# Helices against a mixed surface: a minibinder for a Crp-type HTH protein

The chemical problem at this site is that hydrophobic and charged groups lie side by side. A binder has to cover leucine, isoleucine and valine side chains without stranding the acids and arginine beside them. The target is an HTH crp-type domain-containing protein from Streptomycetaceae, and the binder has 63 residues.

Target sequence: MMLYSSTALWSILPDLDLPPATMRVLARLQSVQQPGGLIVESQVDMAGALGLSQVTVSRSMRTLRERNLVIGPRGAKRLHPLIAGYASSEDYERAAIEAVRRDDIPDITVPLYVQPPPRVGHAPPLSAVS

Starting binder: SKEKLEVIIKFALRQAKRFSPALYEELRKKAEENPELVVEFIKGDKSPSSFAFAKEFIESLMQ

Modelled complex:
């Protein structure tokens, strides 16, 4: 069954700066999700499917939870509503609106201010003083 | 619609607050004046790249 998914994940993926193994776990979650992002596959089975250690999968899932790409209680985890797959575009719109309106669904965390300081050897911008 | 616009504004302000207080205040003032100004800001080239997600979200709702 084909699921409708927005391109939202792809638009932020470069900014998430995920480790390669974490990207593989995220891709696995996208491929095995049930409608609404529900994840029923165990970490043990996921590790087997990806050829990764259980420690690597566990660490990857921790990173995904820290960014709120995976949410929900330990026994009922799911992909964030804004990046999950749905049976239709109408289901996506309804879920996306609800996710933004609810106070108990956290926003996906993108590293919004990850800039190294300027290196010695360049003049600072004129506005850097103010 | 009005419902979609409210959701867009709420989302944009939450993202802006994470980026900088100055951006948040600018967008909050735009929202008070005319909410569509927030949409125009996010779609414009001047928006931070961190707003890419909001831009995709807004475009999906405006259609």
């Amino acid at each position: 069954m084909m699921l409708y998914s927005s391109t939202a994940l792809w638009s932020i993926l470069p900014d998430l700066d995920l480790p390669p193994a974490t990207m593989r776990v995220l891709a696995r979650l996208q491929s095995v999700q049930q409608p609404g992002g529900l994840i029923v596959e165990s970490q043990v089975d996921m590790a087997g499917a990806l050829g990764l250690s259980q420690v690597t999968v566990s660490r990857s899932m921790r990173t995904l939870r820290e960014r709120n790409l995976v949410i929900g209680p330990r026994g009922a985890k799911r992909l964030h509503p804004l990046i999950a797959g749905y049976a239709s575009s109408e289901d996506y719109e309804r879920a996306a609106i609800e996710a933004v309106r609810r106070d108990d669904i956290p926003d996906i965390t993108v590293p919004l201010y990850v800039q190294p300081p300027p290196r010695v050897g360049h003049a600072p911008p004129l506005s850097a003083v103010s | 619609s009005k419902e979609k616009l409210e959701v867009i504004i709420k989302f944009a302000l939450r993202q802006a607050k994470r980026f900088s207080p100055a951006l948040y205040e600018e967008l909050r003032k735009k929202a008070e004046e005319n909410p569509e100004l927030v949409v125009e800001f996010i779609k414009g080239d001047k928006s931070p790249s961190s707003f890419a997600f909001a831009k995709e979200f807004i475009e999906s709702l405006m259609q």

All structures here are models, so every effect on binding is a prediction. Each step makes replacements in the binder and is compared with the parent sequence, meaning the best design so far.

## The central phenylalanines

The first step is F53G with F57R, in helix 4. Phe53 packs against the target's Ala8, Ile12, Leu82 and Ile108, and Phe57 against its Leu82, Ala96 and Val100. The prediction places the variant below the parent sequence. No reliable pose emerges, plausibly because glycine leaves a cavity and arginine brings charge onto a hydrophobic patch.

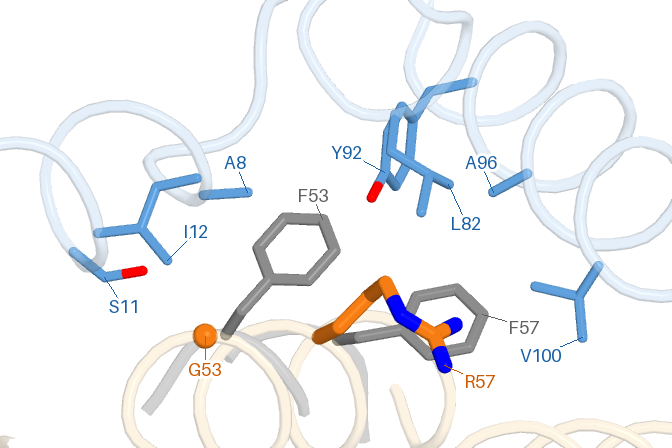
F53G and F57R overlaid on the earlier pose near target Ile12, Leu82 and Val100, with old side chains gray, new ones orange and target residues blue. Dashes in these pictures mark polar contacts in a single prediction; a bond that most other predictions lack is treated as absent in the text.

Next come F11M and F53Q. Phe11, in helix 1, covers the target's Leu82 and Val100, while Phe53 has the contacts just described. The computed effect on binding is negative, and the pose is again uncertain. A flexible chain and a polar amide are probably poor substitutes for flat, nonpolar rings, though I cannot divide the blame.

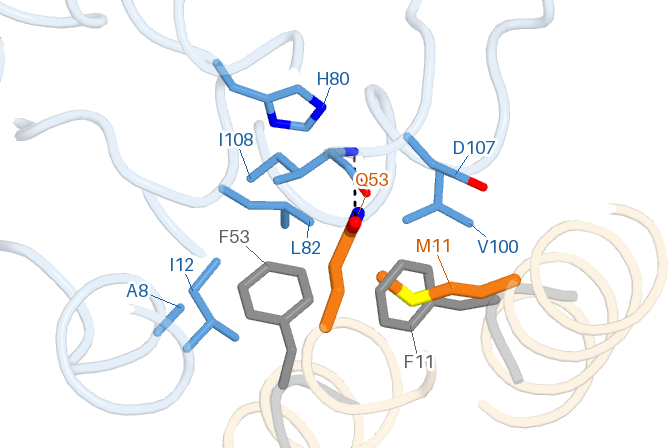
F53Q and F11M with target Ala8, Ile12, Leu82, Val100 and Ile108.

## The end of helix 1

R14K comes with Q15T. Arg14 hydrogen-bonds to the backbone of target Val100 and forms a salt bridge with Asp107, which Gln15 only grazes. The predicted verdict is an impaired binder, with no dependable pose. Lysine keeps the charge but offers fewer hydrogen-bonding directions, and β-branched threonine is less comfortable in a helix; either could matter.

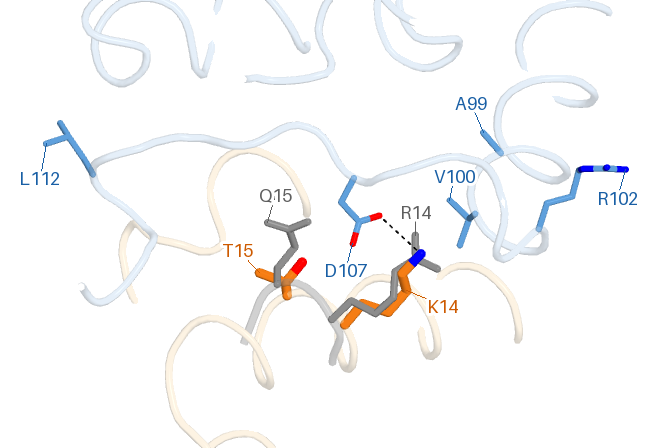
R14K and Q15T with target Val100, Arg102 and Asp107.

Now take R18K with F19Y. Arg18 brushes the target's Thr109, Val110 and Leu112, and Phe19 rests on Leu112. Modelling puts this pair far above the parent sequence, and both are carried forward. Lys18 hydrogen-bonds to target Thr109. Tyr19 bonds to the backbone of Ile108 and Val110 and packs against Val110, Tyr113 and Val114, while the binder's Phe57 loses touch with Ala96. I infer that the pair secures a loosely held target segment, with tyrosine supplying both a ring and a hydroxyl for exposed backbone.

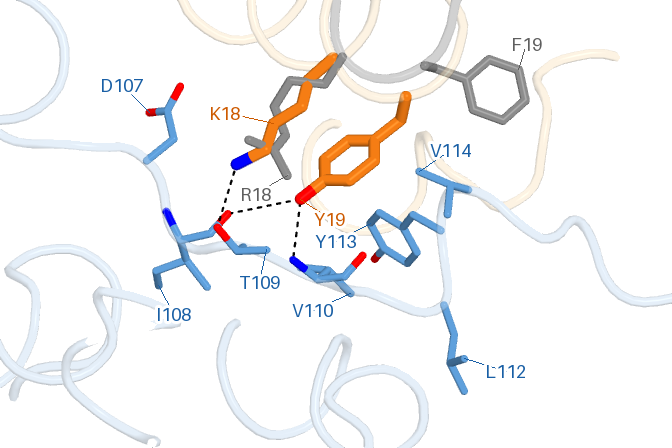
F19Y and R18K with target Ile108, Thr109, Val110, Tyr113 and Val114.

## The polar edge of helix 4

The following step combines E56K and S60E. Glu56 hydrogen-bonds to target Thr7 and lies against Thr7, Ala8 and Ser11; Ser60 touches Tyr92. The computed outcome is positive for binding, and both replacements join the parent sequence. Lys56 keeps the Thr7 bond and the packing on Ala8 and Ser11. Glu60 bonds to the target's Ser6, Thr7 and Tyr92 side chains and the Thr7 backbone, although binder Glu6 loses a salt bridge to Arg101. A carboxylate reaching this cluster of donors is the likeliest benefit, but it is not tested alone.

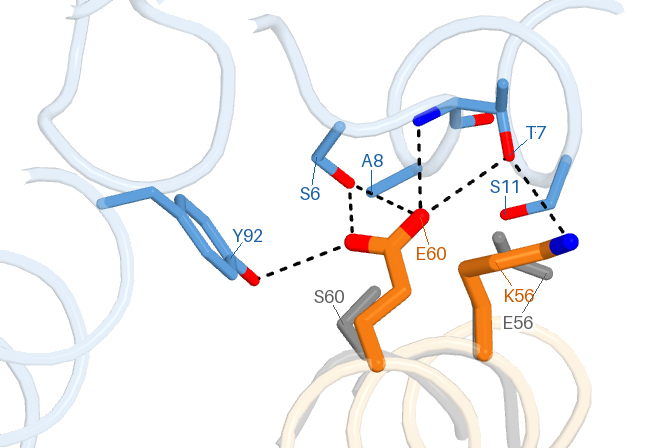
S60E and E56K with target Ser6, Thr7, Ala8, Ser11 and Tyr92.

## The binder loop and the flanking helices

P48L and S50G alter the loop before helix 4. Pro48 has no persistent target contact, and Ser50 sits against target Tyr113. The variant is predicted to be a much poorer binder. Leu48 finds no steady partner, Gly50 scarcely reaches Tyr113, and binder Tyr19 lets go of Val110. Lys18 switches from target Thr109 to Asp107. Removing proline and adding glycine may loosen the loop enough to disturb its neighbours.

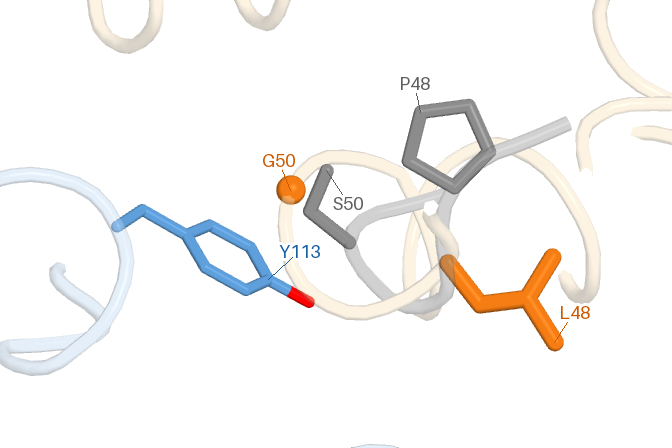
S50G and P48L with target Tyr113.

In helix 1, V7S is paired with K10Q. Val7 packs on the target's Ile97, Val100 and Arg101; Lys10 lies on Val100, bonds to the Arg101 backbone and pairs with Asp103. The prediction falls far below the parent sequence. Both new residues make only glancing contact. Losing a hydrophobic contact and a salt bridge together probably outweighs the few contacts gained elsewhere.

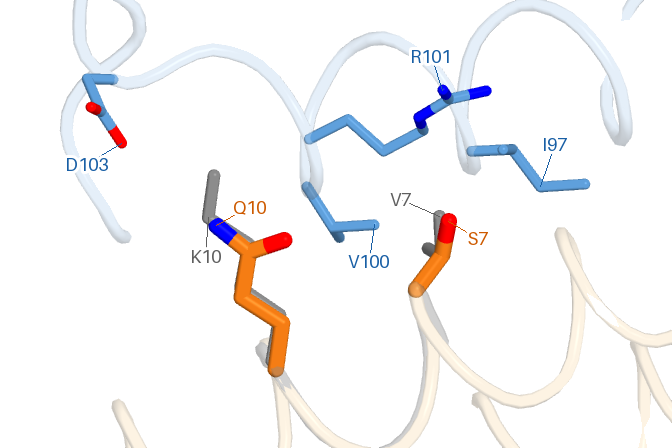
V7S and K10Q, with the old binder overlaid on the new pose, near target Ile97, Val100, Arg101 and Asp103.

S50G is then combined with L61F. Ser50 contacts target Tyr113, and Leu61 now rests on target Tyr92. The computed effect is strongly negative. Gly50 merely skims Leu112, Phe61 lies against Glu93, and binder Tyr19 loses its packing on Tyr113. A looser loop could explain this, as could a ring poorly matched to an acidic neighbour.

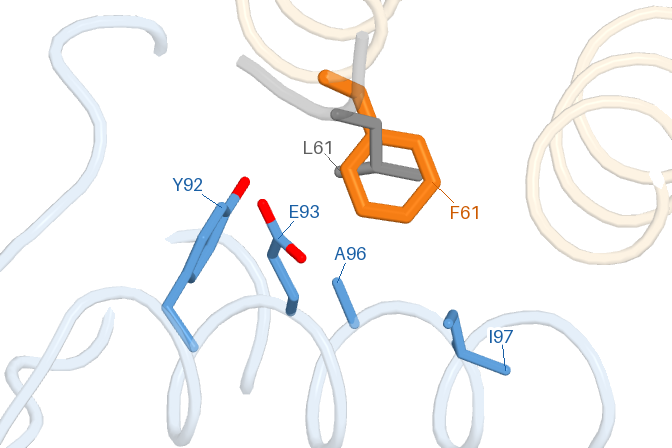
L61F with target Tyr92, Glu93, Ala96 and Ile97.

Another step tries S50M with A52H. Ser50 lies on target Tyr113, while Ala52 just reaches Ser11 and Tyr113. The modelled verdict is a greatly impaired binder. Met50 and His52 make much the same contacts, but binder Tyr19 stops packing on Val110, Lys56 loses its Thr7 bond, and a backbone bond to Tyr113 moves from binder Phe53 to Ser49. The extra bulk may shift the binder's seating.

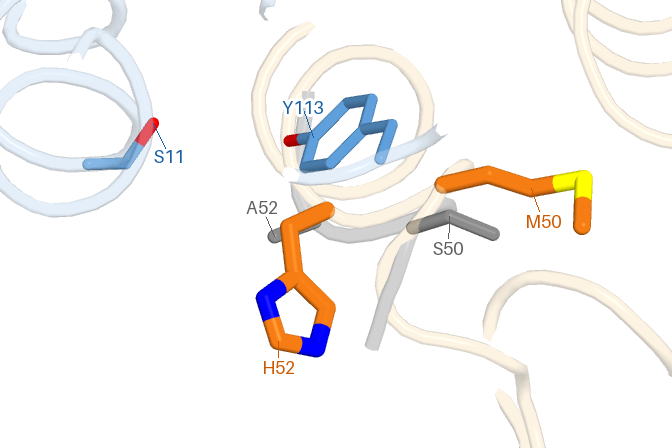
S50M and A52H with target Ser11 and Tyr113.

## Across the face of helix 1

R14M and L61V replace the arginine that holds the target's Val100 backbone and Asp107, and the leucine on Tyr92. Modelling ranks the variant far below the parent sequence and finds no trustworthy pose. Methionine can make neither of arginine's polar interactions, and valine is shorter and less suited to a helix than leucine, so both may contribute.

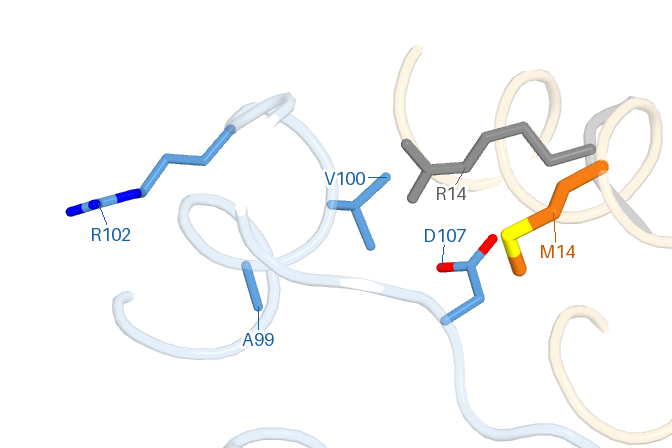
R14M overlaid on the earlier pose, near target Val100 and Asp107.

E3K accompanies Y19W. Glu3 packs on the target's Ile97 and Arg101 and forms a salt bridge with the latter; Tyr19 bonds to the Val110 backbone and packs on Val110, Tyr113 and Val114. The computed outcome is sharply negative for binding. Lys3 has no lasting contact, as expected of a positive charge facing arginine. Trp19 moves to target Pro116, suggesting that the larger ring, lacking a hydroxyl, does not fit tyrosine's niche.

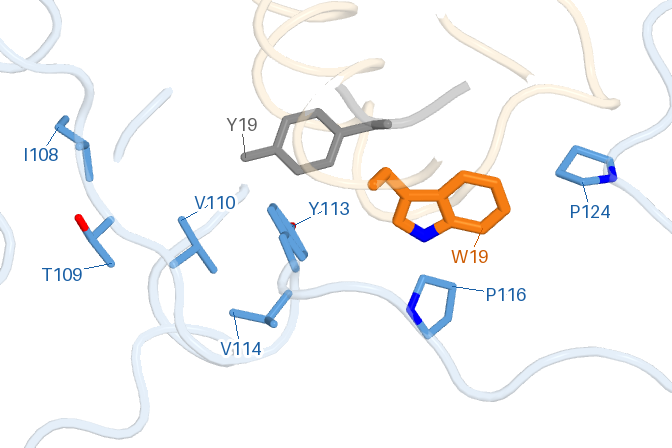
Y19W with target Val110, Tyr113, Val114 and Pro116.

E3Y with R14K changes two salt-bridging residues: Glu3, paired with target Arg101, and Arg14, paired with Asp107. The predicted result is a far weaker binder. Tyr3 settles on no partner, and binder Phe53 loses its backbone bond to Tyr113, yet Lys14 keeps both of arginine's interactions. That points toward the loss of Glu3, but lysine also appeared in an earlier unfavourable pair and may be a less secure substitute than it looks.

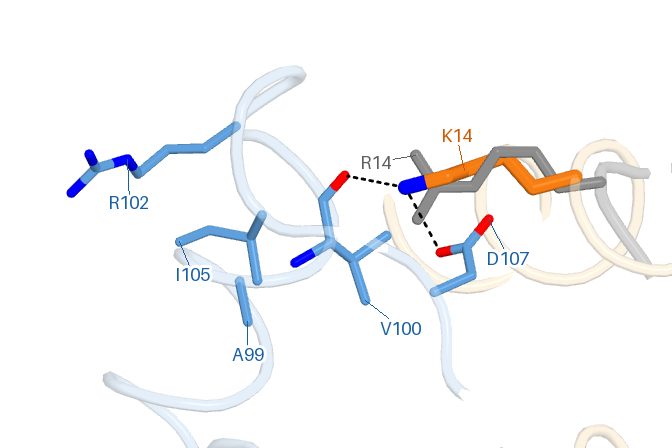
R14K with target Val100, Arg102 and Asp107.

Q15W is tried with L61I. Gln15 lightly touches the target's Asp107 and Tyr113, and Leu61 packs on Tyr92. The prediction places this below the parent sequence. Trp15 spreads over Asp107, Val110 and Tyr113, but Ile61 hardly reaches Tyr92, and binder Lys56 comes off Ser11. The added surface apparently fails to repay those losses, and covering a carboxylate with a ring may carry its own cost.

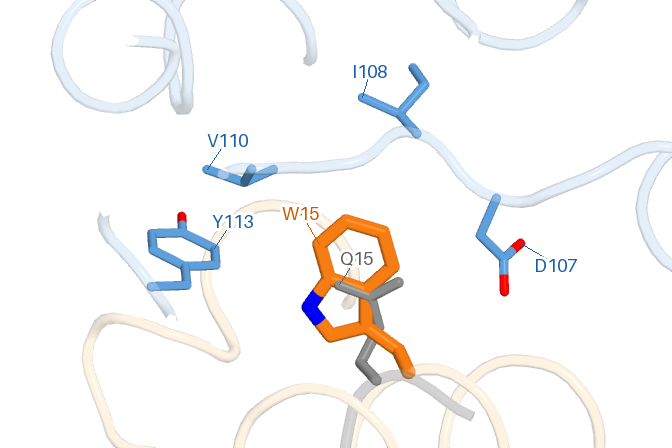
Q15W with target Asp107, Ile108, Val110 and Tyr113.

With K4H and S50I, the old contacts are Lys4's salt bridge to target Glu93 and Ser50's packing on Tyr113. The computed effect on binding is large and negative. His4 lies on Ile97 with no salt bridge, Ile50 still meets Tyr113, and binder Glu60 loses a bond to Thr7. Histidine, shorter and mostly neutral, is probably a poor partner for Glu93, though bulk in the loop may also count.

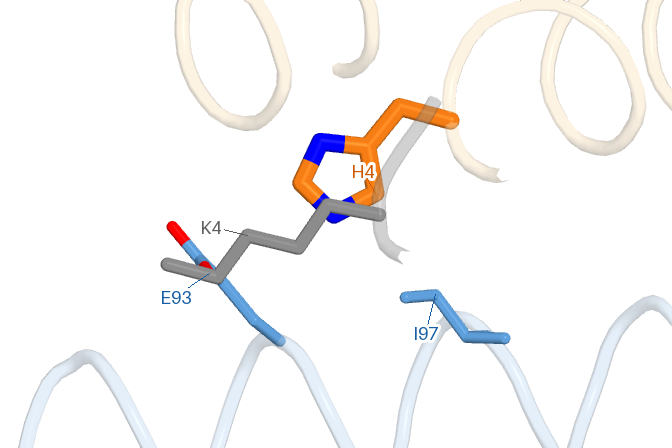
K4H with target Glu93 and Ile97.

V7I and K18R are both conservative. Val7 sits on the target's Ile97, Val100 and Arg101, and Lys18 bonds to Thr109. The modelled verdict is a poorer binder. Ile7 keeps the same partners, and Arg18 keeps Thr109 while adding bonds to the Asp107 and Ile108 backbone. Binder Glu3 slips off Ile97 and Phe53 loses its bond to Tyr113, but the contacts do not clearly explain the result.

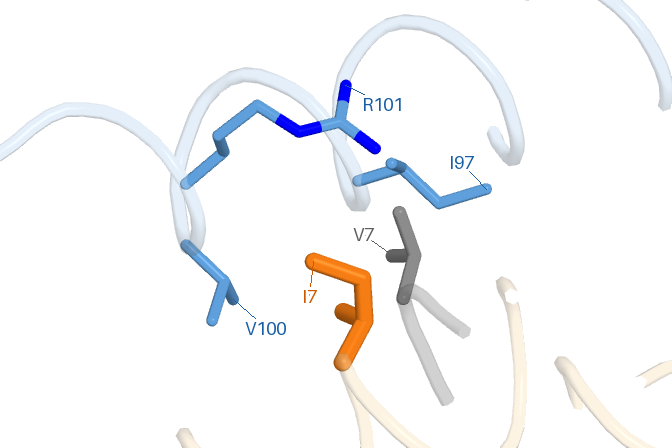
V7I with target Ile97, Val100 and Arg101.

## Helix 4 and the target's N-terminal segment

V7L comes with E60I. Val7 covers the target's Ile97, Val100 and Arg101, while Glu60 hydrogen-bonds to Ser6, Thr7 and Tyr92. The pair is predicted to lie far below the parent sequence. Leu7 retains only Arg101, and binder Glu3 loses its salt bridge. Ile60 packs on Tyr92 and Glu93, but its side chain cannot hydrogen-bond. Although binder Phe53 and Phe57 gain packing, this seems a poor exchange for the polar network.

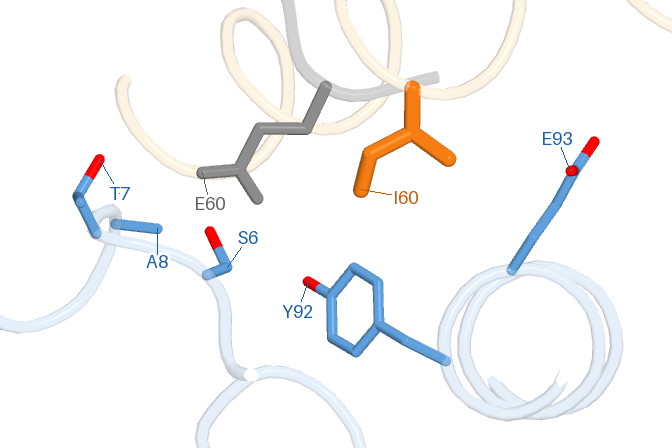
E60I with target Ser6, Thr7, Tyr92 and Glu93.

S50A with K56M replaces the serine on target Tyr113 and the lysine that bonds to Thr7 and packs on Ala8 and Ser11. The computed outcome is strongly negative. Ala50 still touches Tyr113, and Met56 lies on Thr7 and Ser11 without the hydrogen bond. Binder Lys18 leaves Thr109 for Asp107, and Tyr19 releases Val110. Both replacements remove a polar group, and serine's hydroxyl may help shape the loop.

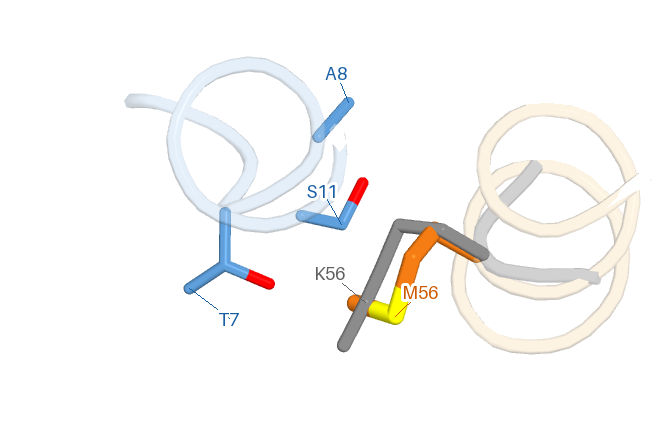
K56M with target Thr7, Ala8 and Ser11.

## What this target wants

The best design overall carries R18K, F19Y, E56K and S60E. It is predicted to bind far better than the starting design, with a confidently modelled interface.

Final binder: SKEKLEVIIKFALRQAKKYSPALYEELRKKAEENPELVVEFIKGDKSPSSFAFAKKFIEELMQ

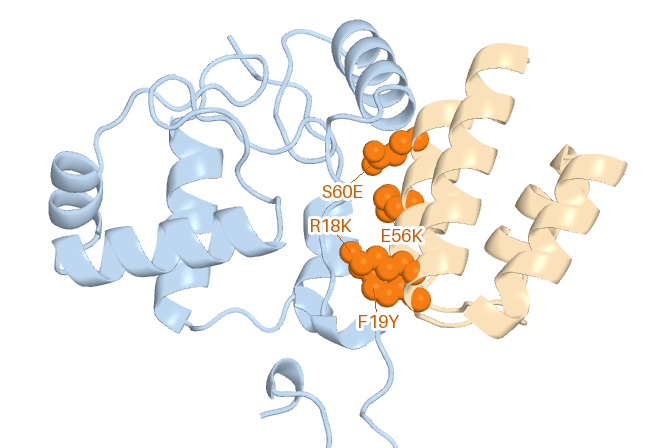
The whole final complex, with the target pale blue, the binder pale orange and side chains that differ from the start as orange spheres.

Because replacements come in pairs, each single-position preference is an inference. The predictions favor a hydrophobic centre of binder Phe11, Phe53 and Phe57 around target Leu82, with a compact Val7 on Ile97 and Val100, and Leu61 on Tyr92.

Around that centre they favor matched charges: binder Glu3, Lys4, Lys10 and Arg14 opposite target Arg101, Glu93, Asp103 and Asp107, respectively. At one edge, binder Lys18 and Tyr19 offer hydrogen bonds and a ring to the target segment from Thr109 to Val114, with a small, polar Ser50 beside Tyr113. At the other, binder Lys56 and Glu60 supply long polar side chains for the target's Ser6, Thr7 and Tyr92.

The predictions argue against removing the central rings, neutralizing or reversing the paired charges, putting glycine or bulk at position 50, and trading hydrogen bonds for hydrophobic packing. Larger side chains that simply touch more of the target bring no predicted gain in the pairs tried.